Target, a bacterial MEKHLA domain-containing protein: MNLASFPWLEAEIIRHSLRLIKSYQHWTGKPLTGDAPSPAEIAHDLFHASFVLLSHGTETDPVLNYGNQPALDLWETTWPELTAMPSRLTAEPHERQSRTQLLHQAAQQHYIQNYQGIRISTTGRRFRISNAEIWDIWDEQEQKCGQAAKFSHWEWL

Starting design, a 63-residue minibinder: MTKEERNAEFIKELLQIVIDGLKEGKTAEEIIRELQEYAEEKGNIRVFLSVILGIIKIIKKNQ

Predicted complex (target, then binder):
Amino acid sequence: MNLASFPWLEAEIIRHSLRLIKSYQHWTGKPLTGDAPSPAEIAHDLFHASFVLLSHGTETDPVLNYGNQPALDLWETTWPELTAMPSRLTAEPHERQSRTQLLHQAAQQHYIQNYQGIRISTTGRRFRISNAEIWDIWDEQEQKCGQAAKFSHWEWL
Amino acid sequence: MTKEERNAEFIKELLQIVIDGLKEGKTAEEIIRELQEYAEEKGNIRVFLSVILGIIKIIKKNQ
């Protein structure tokens, strides 16, 4: 069954949403979203949250595996396109080394906050993000399965 | 009418949309879009979310 217009209803995406929330609470002590009683409500609320949320996996040259609606809007893309895109392409070529160093630092510390950087949408529009948080995503066996970024503040350049 | 009775009537309407969509050969995505639109029209998105995974199982079994 293909639910490309409703990615937050796919079983794998619901599981990933729960991982994002549990990992964020583990590293920060804070809830990522409110207290919805069911997995579908939880995944729905995360997908439609007021903040931008992205994640990628652990493979070499990781590909994005999640973006909520604000992320899709900001990068001017769709779920199928976003989840086929290497995460490095969210930044311009000359920003990629600084981004790589940041993500390496985040991986060593498991959580960082107050990150600021420049990103680029799929249509070539540049924007500055601020107060971004980055954390390690753990699976159900407490093994790292990816890395997530969240921010509520950006401005077009 | 009680909240429980209103919710039961709402769920019956959702199931009717599913039944009609299956009879018309609609895709799961088309049926789910209609369900969400109905829930939004009635201001009842939370009840929709509480039952949608069960409805998806019904759709899978009948396609």

The site combines the target's N-terminal loop, Met1 to Phe6, with a helical surface carrying Trp8, Leu9, Ile14, Ala40, Glu41, His44 and Asp45. It is largely hydrophobic, with an acidic patch at Glu41 and Asp45. In the starting design, binder helix 2 lies along the loop, while helix 3 covers the helical surface and reaches target Met1. Structures and outcomes alike are predictions, and no binding has been measured. Each mutant is an edited copy of the parent, meaning the best binder so far.

The first mutant changes glutamate 29 to aspartate and glutamine 36 to methionine, both in helix 2. Binder Glu29 hydrogen-bonds to target Ser5 and rests against Ser5 and Phe6, while binder Gln36 only grazes target Phe6 and Trp8. Here the pair raises predicted binding. Asp29 keeps the bonds to Ser5 and also reaches the backbone of target Ala4, and Met36 settles against both aromatic rings. The shorter acid may fit the loop more closely, and methionine offers the rings a nonpolar surface, but the credit cannot be divided. Both edits enter the parent.

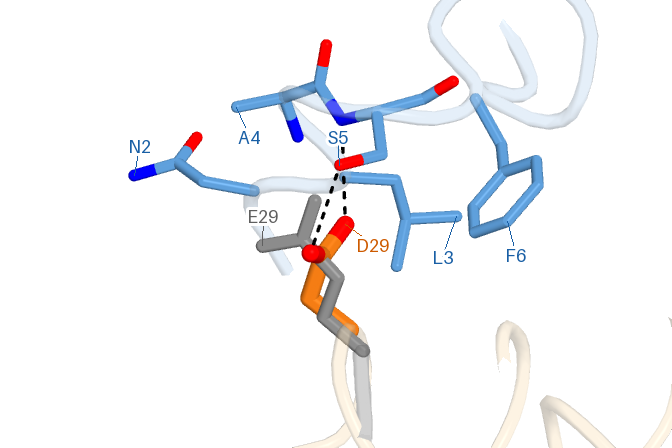
Glutamate 29 to aspartate, with the old side chain in gray, the new one in orange and target Asn2 to Phe6 in blue. The close-ups each come from a single predicted structure, whose polar contacts are dashed; the text goes by what most predictions agree on, which may be fewer bonds.

Next come leucine 14 to valine and aspartate 29 back to glutamate. Binder Leu14, in helix 1, has no lasting target contact, whereas Asp29 holds target Ala4 and Ser5. This mutant is predicted to bind less strongly than the parent. Val14 stays off the target, and Glu29 leaves Ala4 and Ser5 for target Met1. Losing that hold is a plausible cause, though valine could also weaken the binder's own helix. Neither edit is kept.

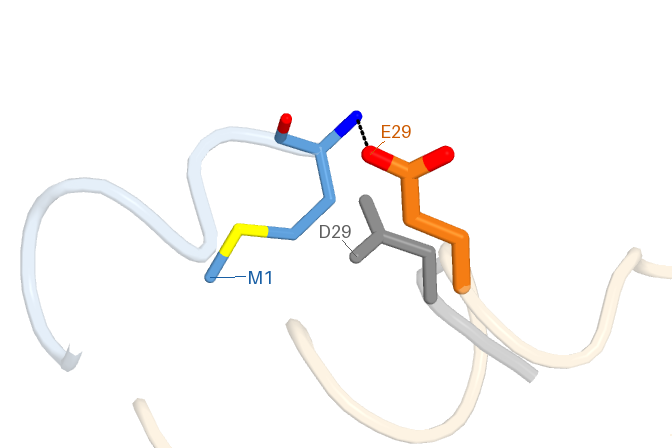
Aspartate 29 to glutamate near target Met1, with the parent laid onto the mutant's pose.

In helix 3, one mutant takes leucine 49 to tyrosine and isoleucine 56 to methionine. Binder Leu49 sits against target Trp8, Glu41 and His44, and Ile56 against target Met1 and Leu9. The prediction: a far worse binder. Tyr49 hydrogen-bonds to Trp8 instead of packing against it and reaches target Ala40, while Met56 adds target Leu3. Elsewhere, binder Arg46 loses its salt bridges to target Glu41 and Asp45, and binder Asp29 its bond to the target Ser5 backbone. The larger ring may wedge the surfaces apart, although Met56 could share the blame. The parent stands.

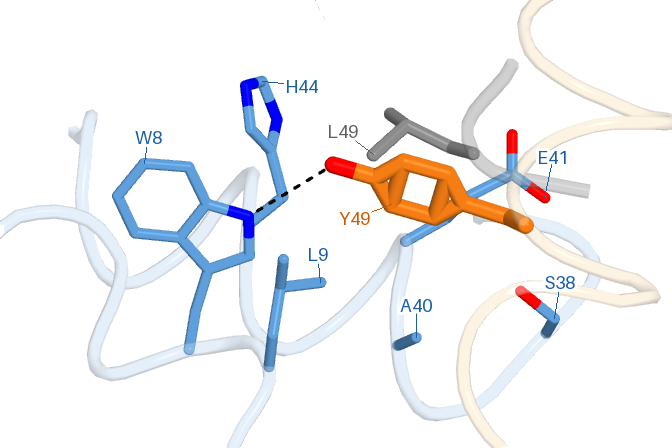
Leucine 49 to tyrosine among target Trp8, Ala40, Glu41 and His44.

Another mutant pairs aspartate 29 to asparagine with isoleucine 56 to tyrosine. The aspartate bonds to target Ala4 and Ser5, and the isoleucine touches target Met1 and Leu9. Modelled affinity, set against the parent's, is lower. Asn29 meets target Leu3 and retains only the Ser5 backbone bond. Tyr56 trades Met1 for target Leu3 and Glu10, hydrogen-bonding to the latter, and binder Ile32 picks up target Leu9. These gains may not repay a looser hold on the loop, and both edits are dropped.

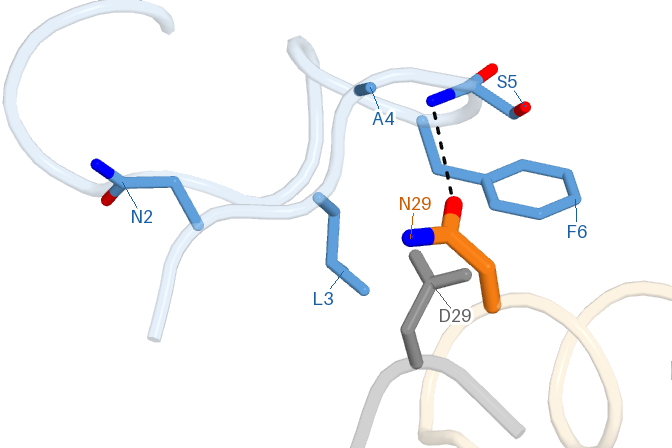
Aspartate 29 to asparagine beside target Asn2 to Phe6.

A lone edit takes arginine 46 to lysine, at the helix 3 position that forms salt bridges with target Glu41 and Asp45. The computed effect on binding is unfavorable. Lys46 only brushes Glu41 and misses Asp45. Since the charge is unchanged, arginine's longer reach and broad guanidinium group probably let it span the acidic patch. Arginine stays.

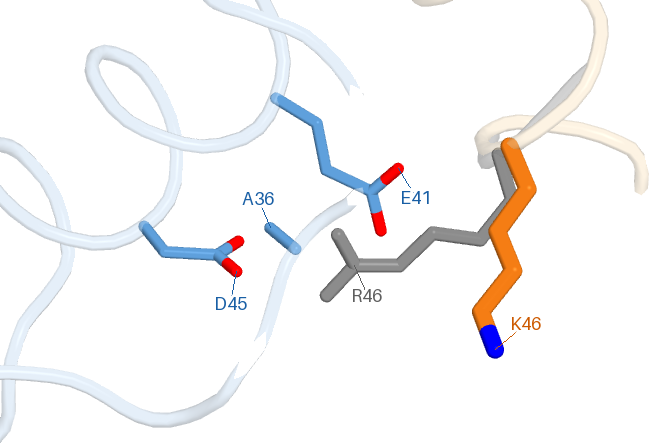
Arginine 46 to lysine with target Ala36, Glu41 and Asp45.

The following edits are asparagine 44 to methionine and lysine 60 to glutamate. Binder Asn44 lies in a loop without a steady target partner, and Lys60, in helix 3, leans on target Met1. In summary, the prediction is an improvement. Met44 remains off the target and Glu60 still leans on Met1, so the contacts do not explain the gain. An acid might suit the target's nearby amino terminus, or either edit might act within the binder. Both are carried forward.

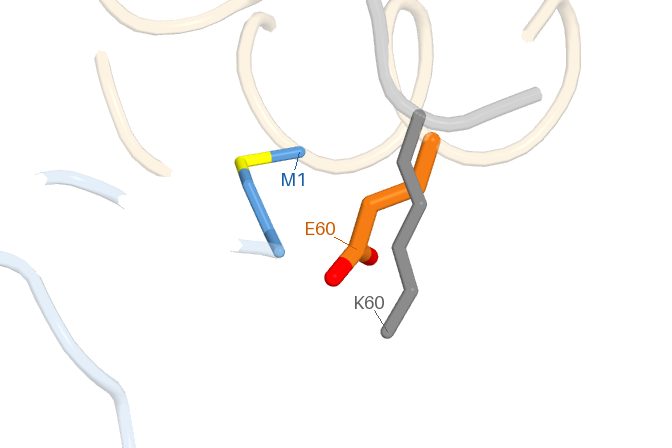
Lysine 60 to glutamate next to target Met1.

On this parent, aspartate 29 to glutamine is combined with serine 50 to arginine. Binder Asp29 bonds to target Ala4 and Ser5, while Ser50 of helix 3 has no regular target contact. Here the edits lower expected binding. Gln29 keeps the Ser5 bonds and touches target Leu3 but loses Ala4, and Arg50 scarcely reaches target Glu41. A longer, neutral amide likely fits the loop less well, and the added positive charge finds no salt bridge to compensate. The parent is retained.

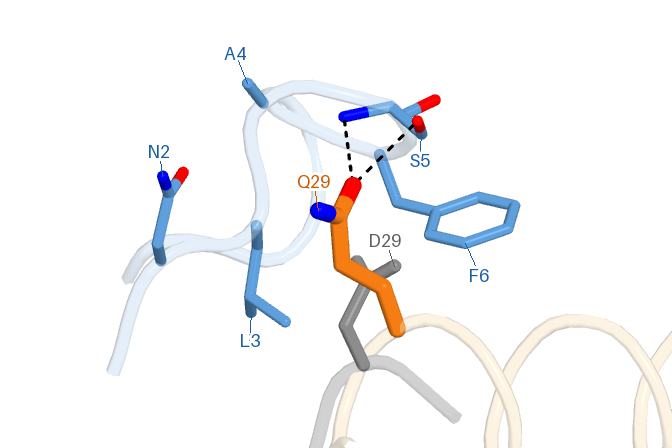
Aspartate 29 to glutamine along target Asn2 to Phe6.

Isoleucine 52 to valine trims a helix 3 side chain that rests on target Leu9. This mutant is predicted to bind more strongly than the parent. Val52 still rests on Leu9, while contact with target Leu3 passes from binder Ile32 to binder Asp29. Removing a carbon may let the helices seat more comfortably without giving up hydrophobic contact. Val52 joins the parent.

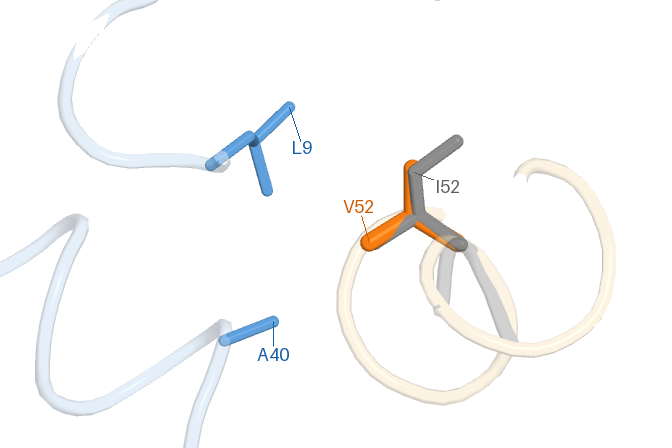
Isoleucine 52 to valine with target Leu9 and Ala40.

Glutamate 9 to lysine, in helix 1, comes with glutamate 37 to asparagine, in helix 2. Neither binder glutamate has a persistent target contact. The prediction: essentially no change in binding. The replacements also stay clear of the target, which suggests that charge matters little at these positions. The edits are not adopted.

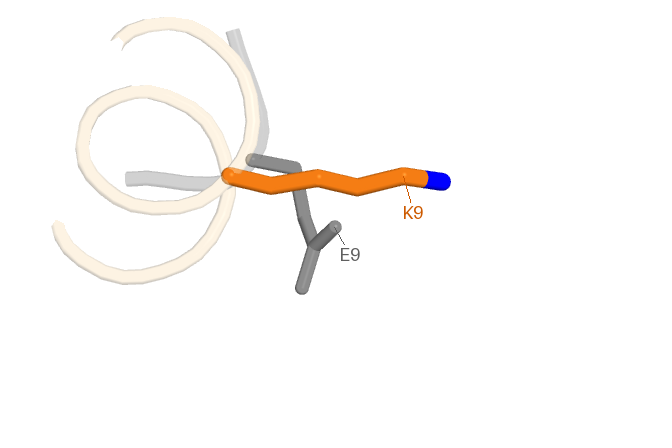
Glutamate 9 to lysine, with no target residue near enough to draw.

The next mutant takes arginine 46 to phenylalanine and valine 52 back to isoleucine. Binder Arg46 bridges target Glu41 and Asp45, and Val52 touches target Leu9. Computed affinity is far lower than the parent's. The binder cannot be placed reliably, so there are no new contacts to read. Phenylalanine cannot form salt bridges, which probably compounds the cost of undoing the valine edit. Both edits are discarded.

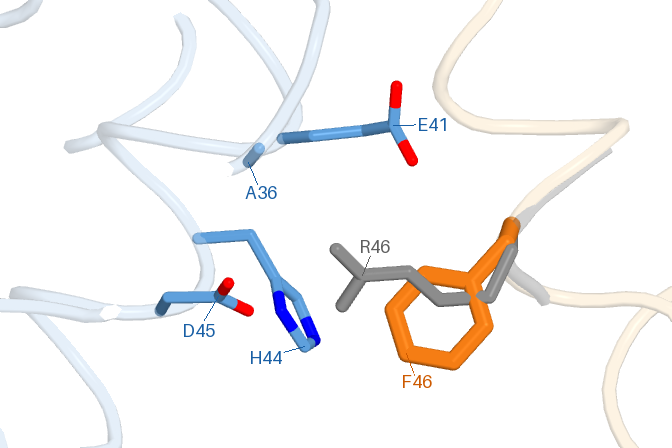
Arginine 46 to phenylalanine with target Glu41, His44 and Asp45.

Alanine 28 to glutamine is tried with leucine 49 to lysine. Binder Ala28, in helix 2, touches target Met1, and Leu49 nestles among target Trp8, Glu41 and His44. The call on predicted binding is strongly unfavorable. No trustworthy pose emerges, so any explanation is tentative. Burying a charge beside Trp8 may be costly even with Glu41 nearby, and glutamine may crowd Met1. The parent is unchanged.

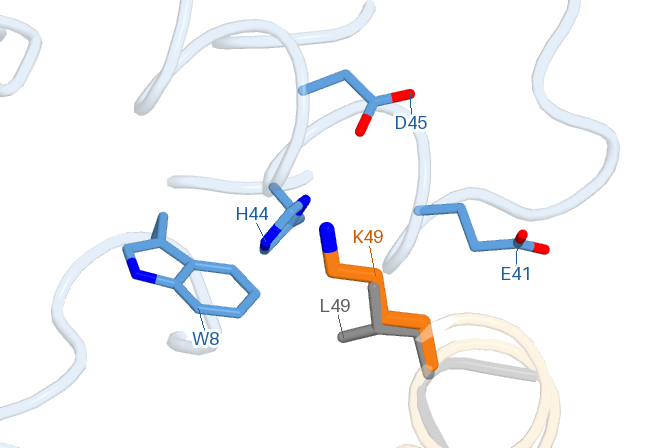
Leucine 49 to lysine, with the mutant laid onto the parent's pose beside target Trp8, Glu41, His44 and Asp45.

In helix 2, aspartate 29 to tyrosine accompanies arginine 33 to lysine. Binder Asp29 engages target Leu3, Ala4 and Ser5, while binder Arg33 bonds to Ser5 and lies against target Phe6. The computed result is a large setback. Tyr29 touches Phe6 and bonds to the Ser5 side chain, but the backbone bonds disappear. Lys33 keeps Phe6 and loses Ser5. The thinner hydrogen-bond network probably accounts for the drop, with each edit's share unknown. Neither is retained.

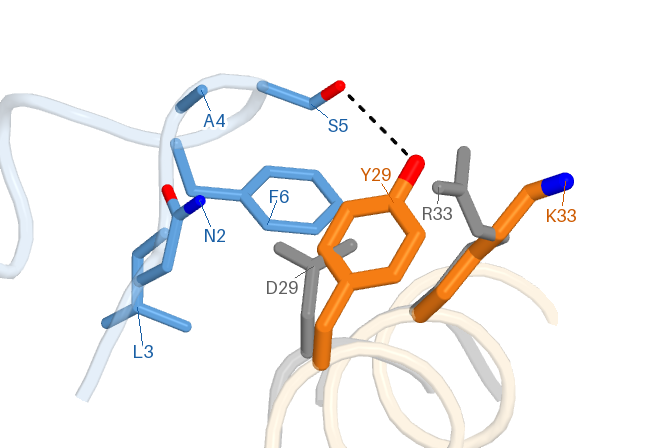
Aspartate 29 to tyrosine and arginine 33 to lysine beside target Asn2 to Phe6.

Isoleucine 32 to valine is paired with glutamate 60 to glutamine. Binder Ile32 contacts target Phe6, and Glu60 contacts target Met1. Here predicted binding holds about steady. Val32 keeps Phe6 and adds target Leu3, and Gln60 remains on Met1. Unless opposing effects cancel, position 32 tolerates a smaller hydrophobic residue and position 60 does not need a negative charge. The parent keeps Ile32 and Glu60.

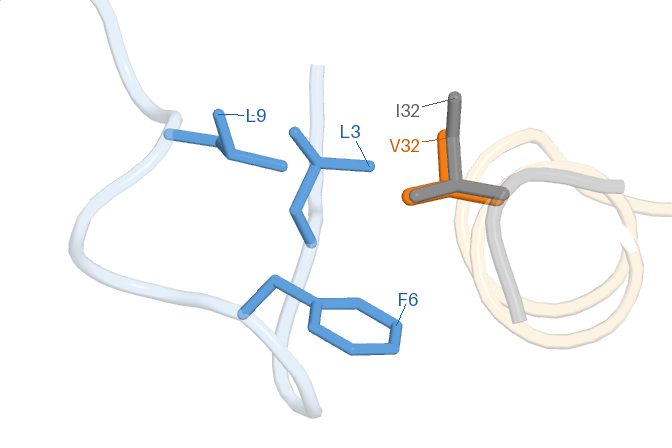
Isoleucine 32 to valine with target Leu3, Phe6 and Leu9.

Aspartate 29 to glutamate and glutamate 60 to lysine are made together. The aspartate holds target Leu3 to Ser5, and the glutamate lies against target Met1. The mutant is expected to bind less strongly than the parent. Glu29 bonds to Ser5 and touches target Phe6 but gives up Leu3 and Ala4, while Lys60 makes no stable contact. Either loss could matter, and the mutant is set aside.

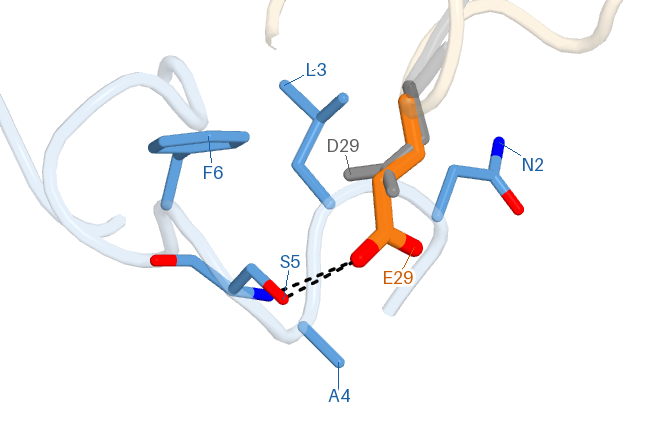
Aspartate 29 to glutamate against target Asn2 to Phe6.

Aspartate 29 to glutamate now comes with arginine 46 to lysine, altering the binder's contacts with both target Leu3 to Ser5 and target Glu41 and Asp45. The prediction: a much worse binder. Glu29 again misses Leu3 and Ala4. Lys46 does form a salt bridge with Glu41 this time, but still lacks Asp45. Weakening both polar anchors at once may explain why the drop exceeds that seen for lysine alone. The parent stays as it is.

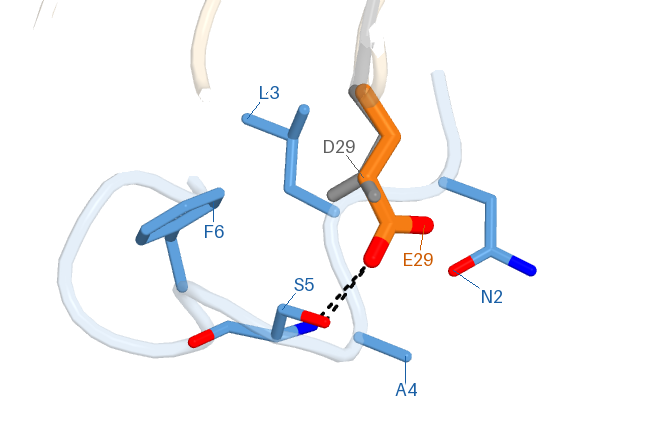
Aspartate 29 to glutamate, shown with the target loop from Asn2 to Phe6.

Another combination is aspartate 29 to asparagine with valine 52 to tyrosine. Binder Asp29 sits on target Leu3 to Ser5, and Val52 on target Leu9. Relative to the parent, modelled affinity is lower. The binder shifts, with Asn29 touching Leu3 and bonding to the target Met1 backbone. Tyr52 bonds to the Leu9 backbone and presses on target Leu9 and Ala40. Binder Ile32 and Arg33 leave target Phe6, Arg33 also releases Ser5, and binder Glu40 moves onto Phe6. The ring's bulk probably drives the shift, since the earlier Asn29 mutant shows none. Neither edit advances.

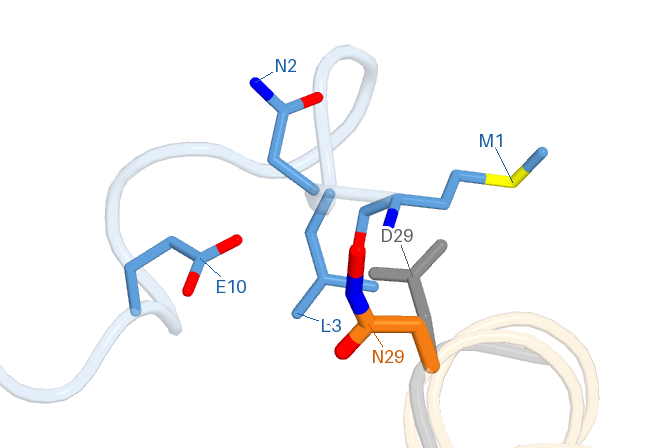
Aspartate 29 to asparagine near target Met1, Asn2, Leu3 and Glu10, with the parent laid onto the mutant's pose.

Leucine 53 to tyrosine is made alone, where helix 3 meets target Ile14 and Ala40. The computed effect on binding is strongly unfavorable. Tyr53 keeps Ile14 but loses Ala40, and binder Ile56 comes away from target Leu9. This hydrophobic spot seems too tight for a rigid ring with a polar tip. Leucine remains.

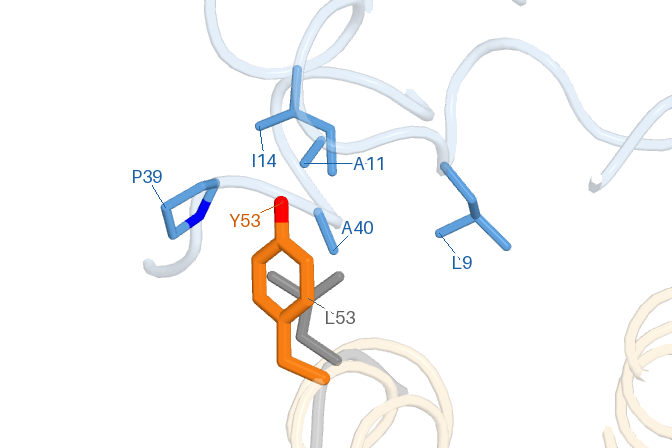
Leucine 53 to tyrosine among target Leu9, Ala11, Ile14, Pro39 and Ala40.

Lysine 12 to alanine changes a helix 1 residue with no sustained target contact. In sum, the change is predicted to be about neutral. Ala12 does not engage the target either, and it probably preserves the helix. The edit is not taken up.

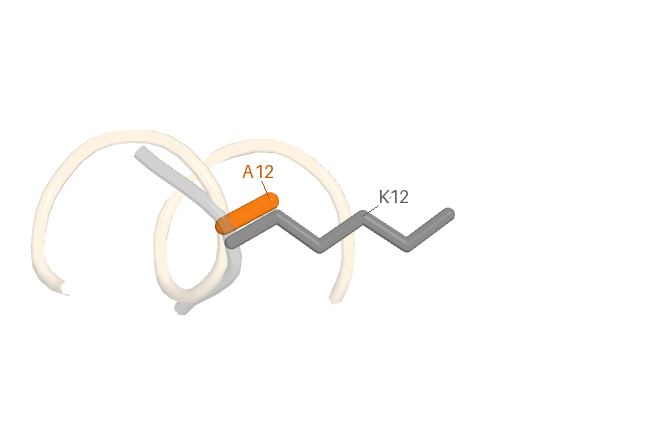
Lysine 12 to alanine, with no target residue close enough to show.

The best design is the last parent, which has a confidently modelled interface and is predicted to bind far better than the start. It carries glutamate 29 to aspartate, glutamine 36 to methionine, asparagine 44 to methionine, isoleucine 52 to valine and lysine 60 to glutamate.

Final design: MTKEERNAEFIKELLQIVIDGLKEGKTADEIIRELMEYAEEKGMIRVFLSVVLGIIKIIEKNQ

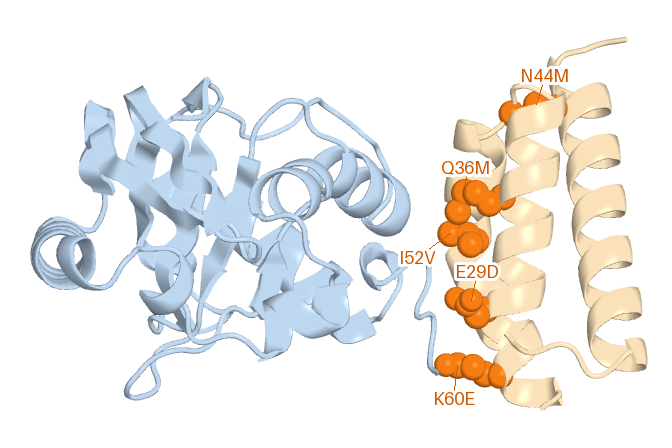
The final complex, with the target in pale blue, the binder in pale orange and the side chains that differ from the start as orange spheres.

Against this target, the predictions favor a compact hydrophobic face held by polar anchors. One anchor is binder Asp29, whose short acidic side chain suits the backbone of target Ala4 and Ser5 and the Ser5 hydroxyl. Every replacement lacks the Ala4 bond and fares worse, though always alongside another edit. The other is binder Arg46, which spans target Glu41 and Asp45 where lysine does not. On binder helix 2, Ile32, Arg33 and Met36 cover target Phe6, with Arg33 also bonding to target Ser5 and Met36 reaching target Trp8.

On binder helix 3, the predictions favor modest aliphatic side chains: Leu49 against target Trp8 and His44, Val52 on target Leu9, Leu53 on target Ile14 and Ala40, and Ile56 on target Met1 and Leu9. Binder Ala28, Ile59 and Glu60 also surround target Met1, and glutamine appears acceptable at position 60. Tyrosine is best avoided at binder position 53 and, judging from paired edits, at 49, 52 and 56, as are lysine at 49 and phenylalanine at 46. The edits at binder positions 9, 12 and 37, which lie off the interface, leave predicted binding about the same.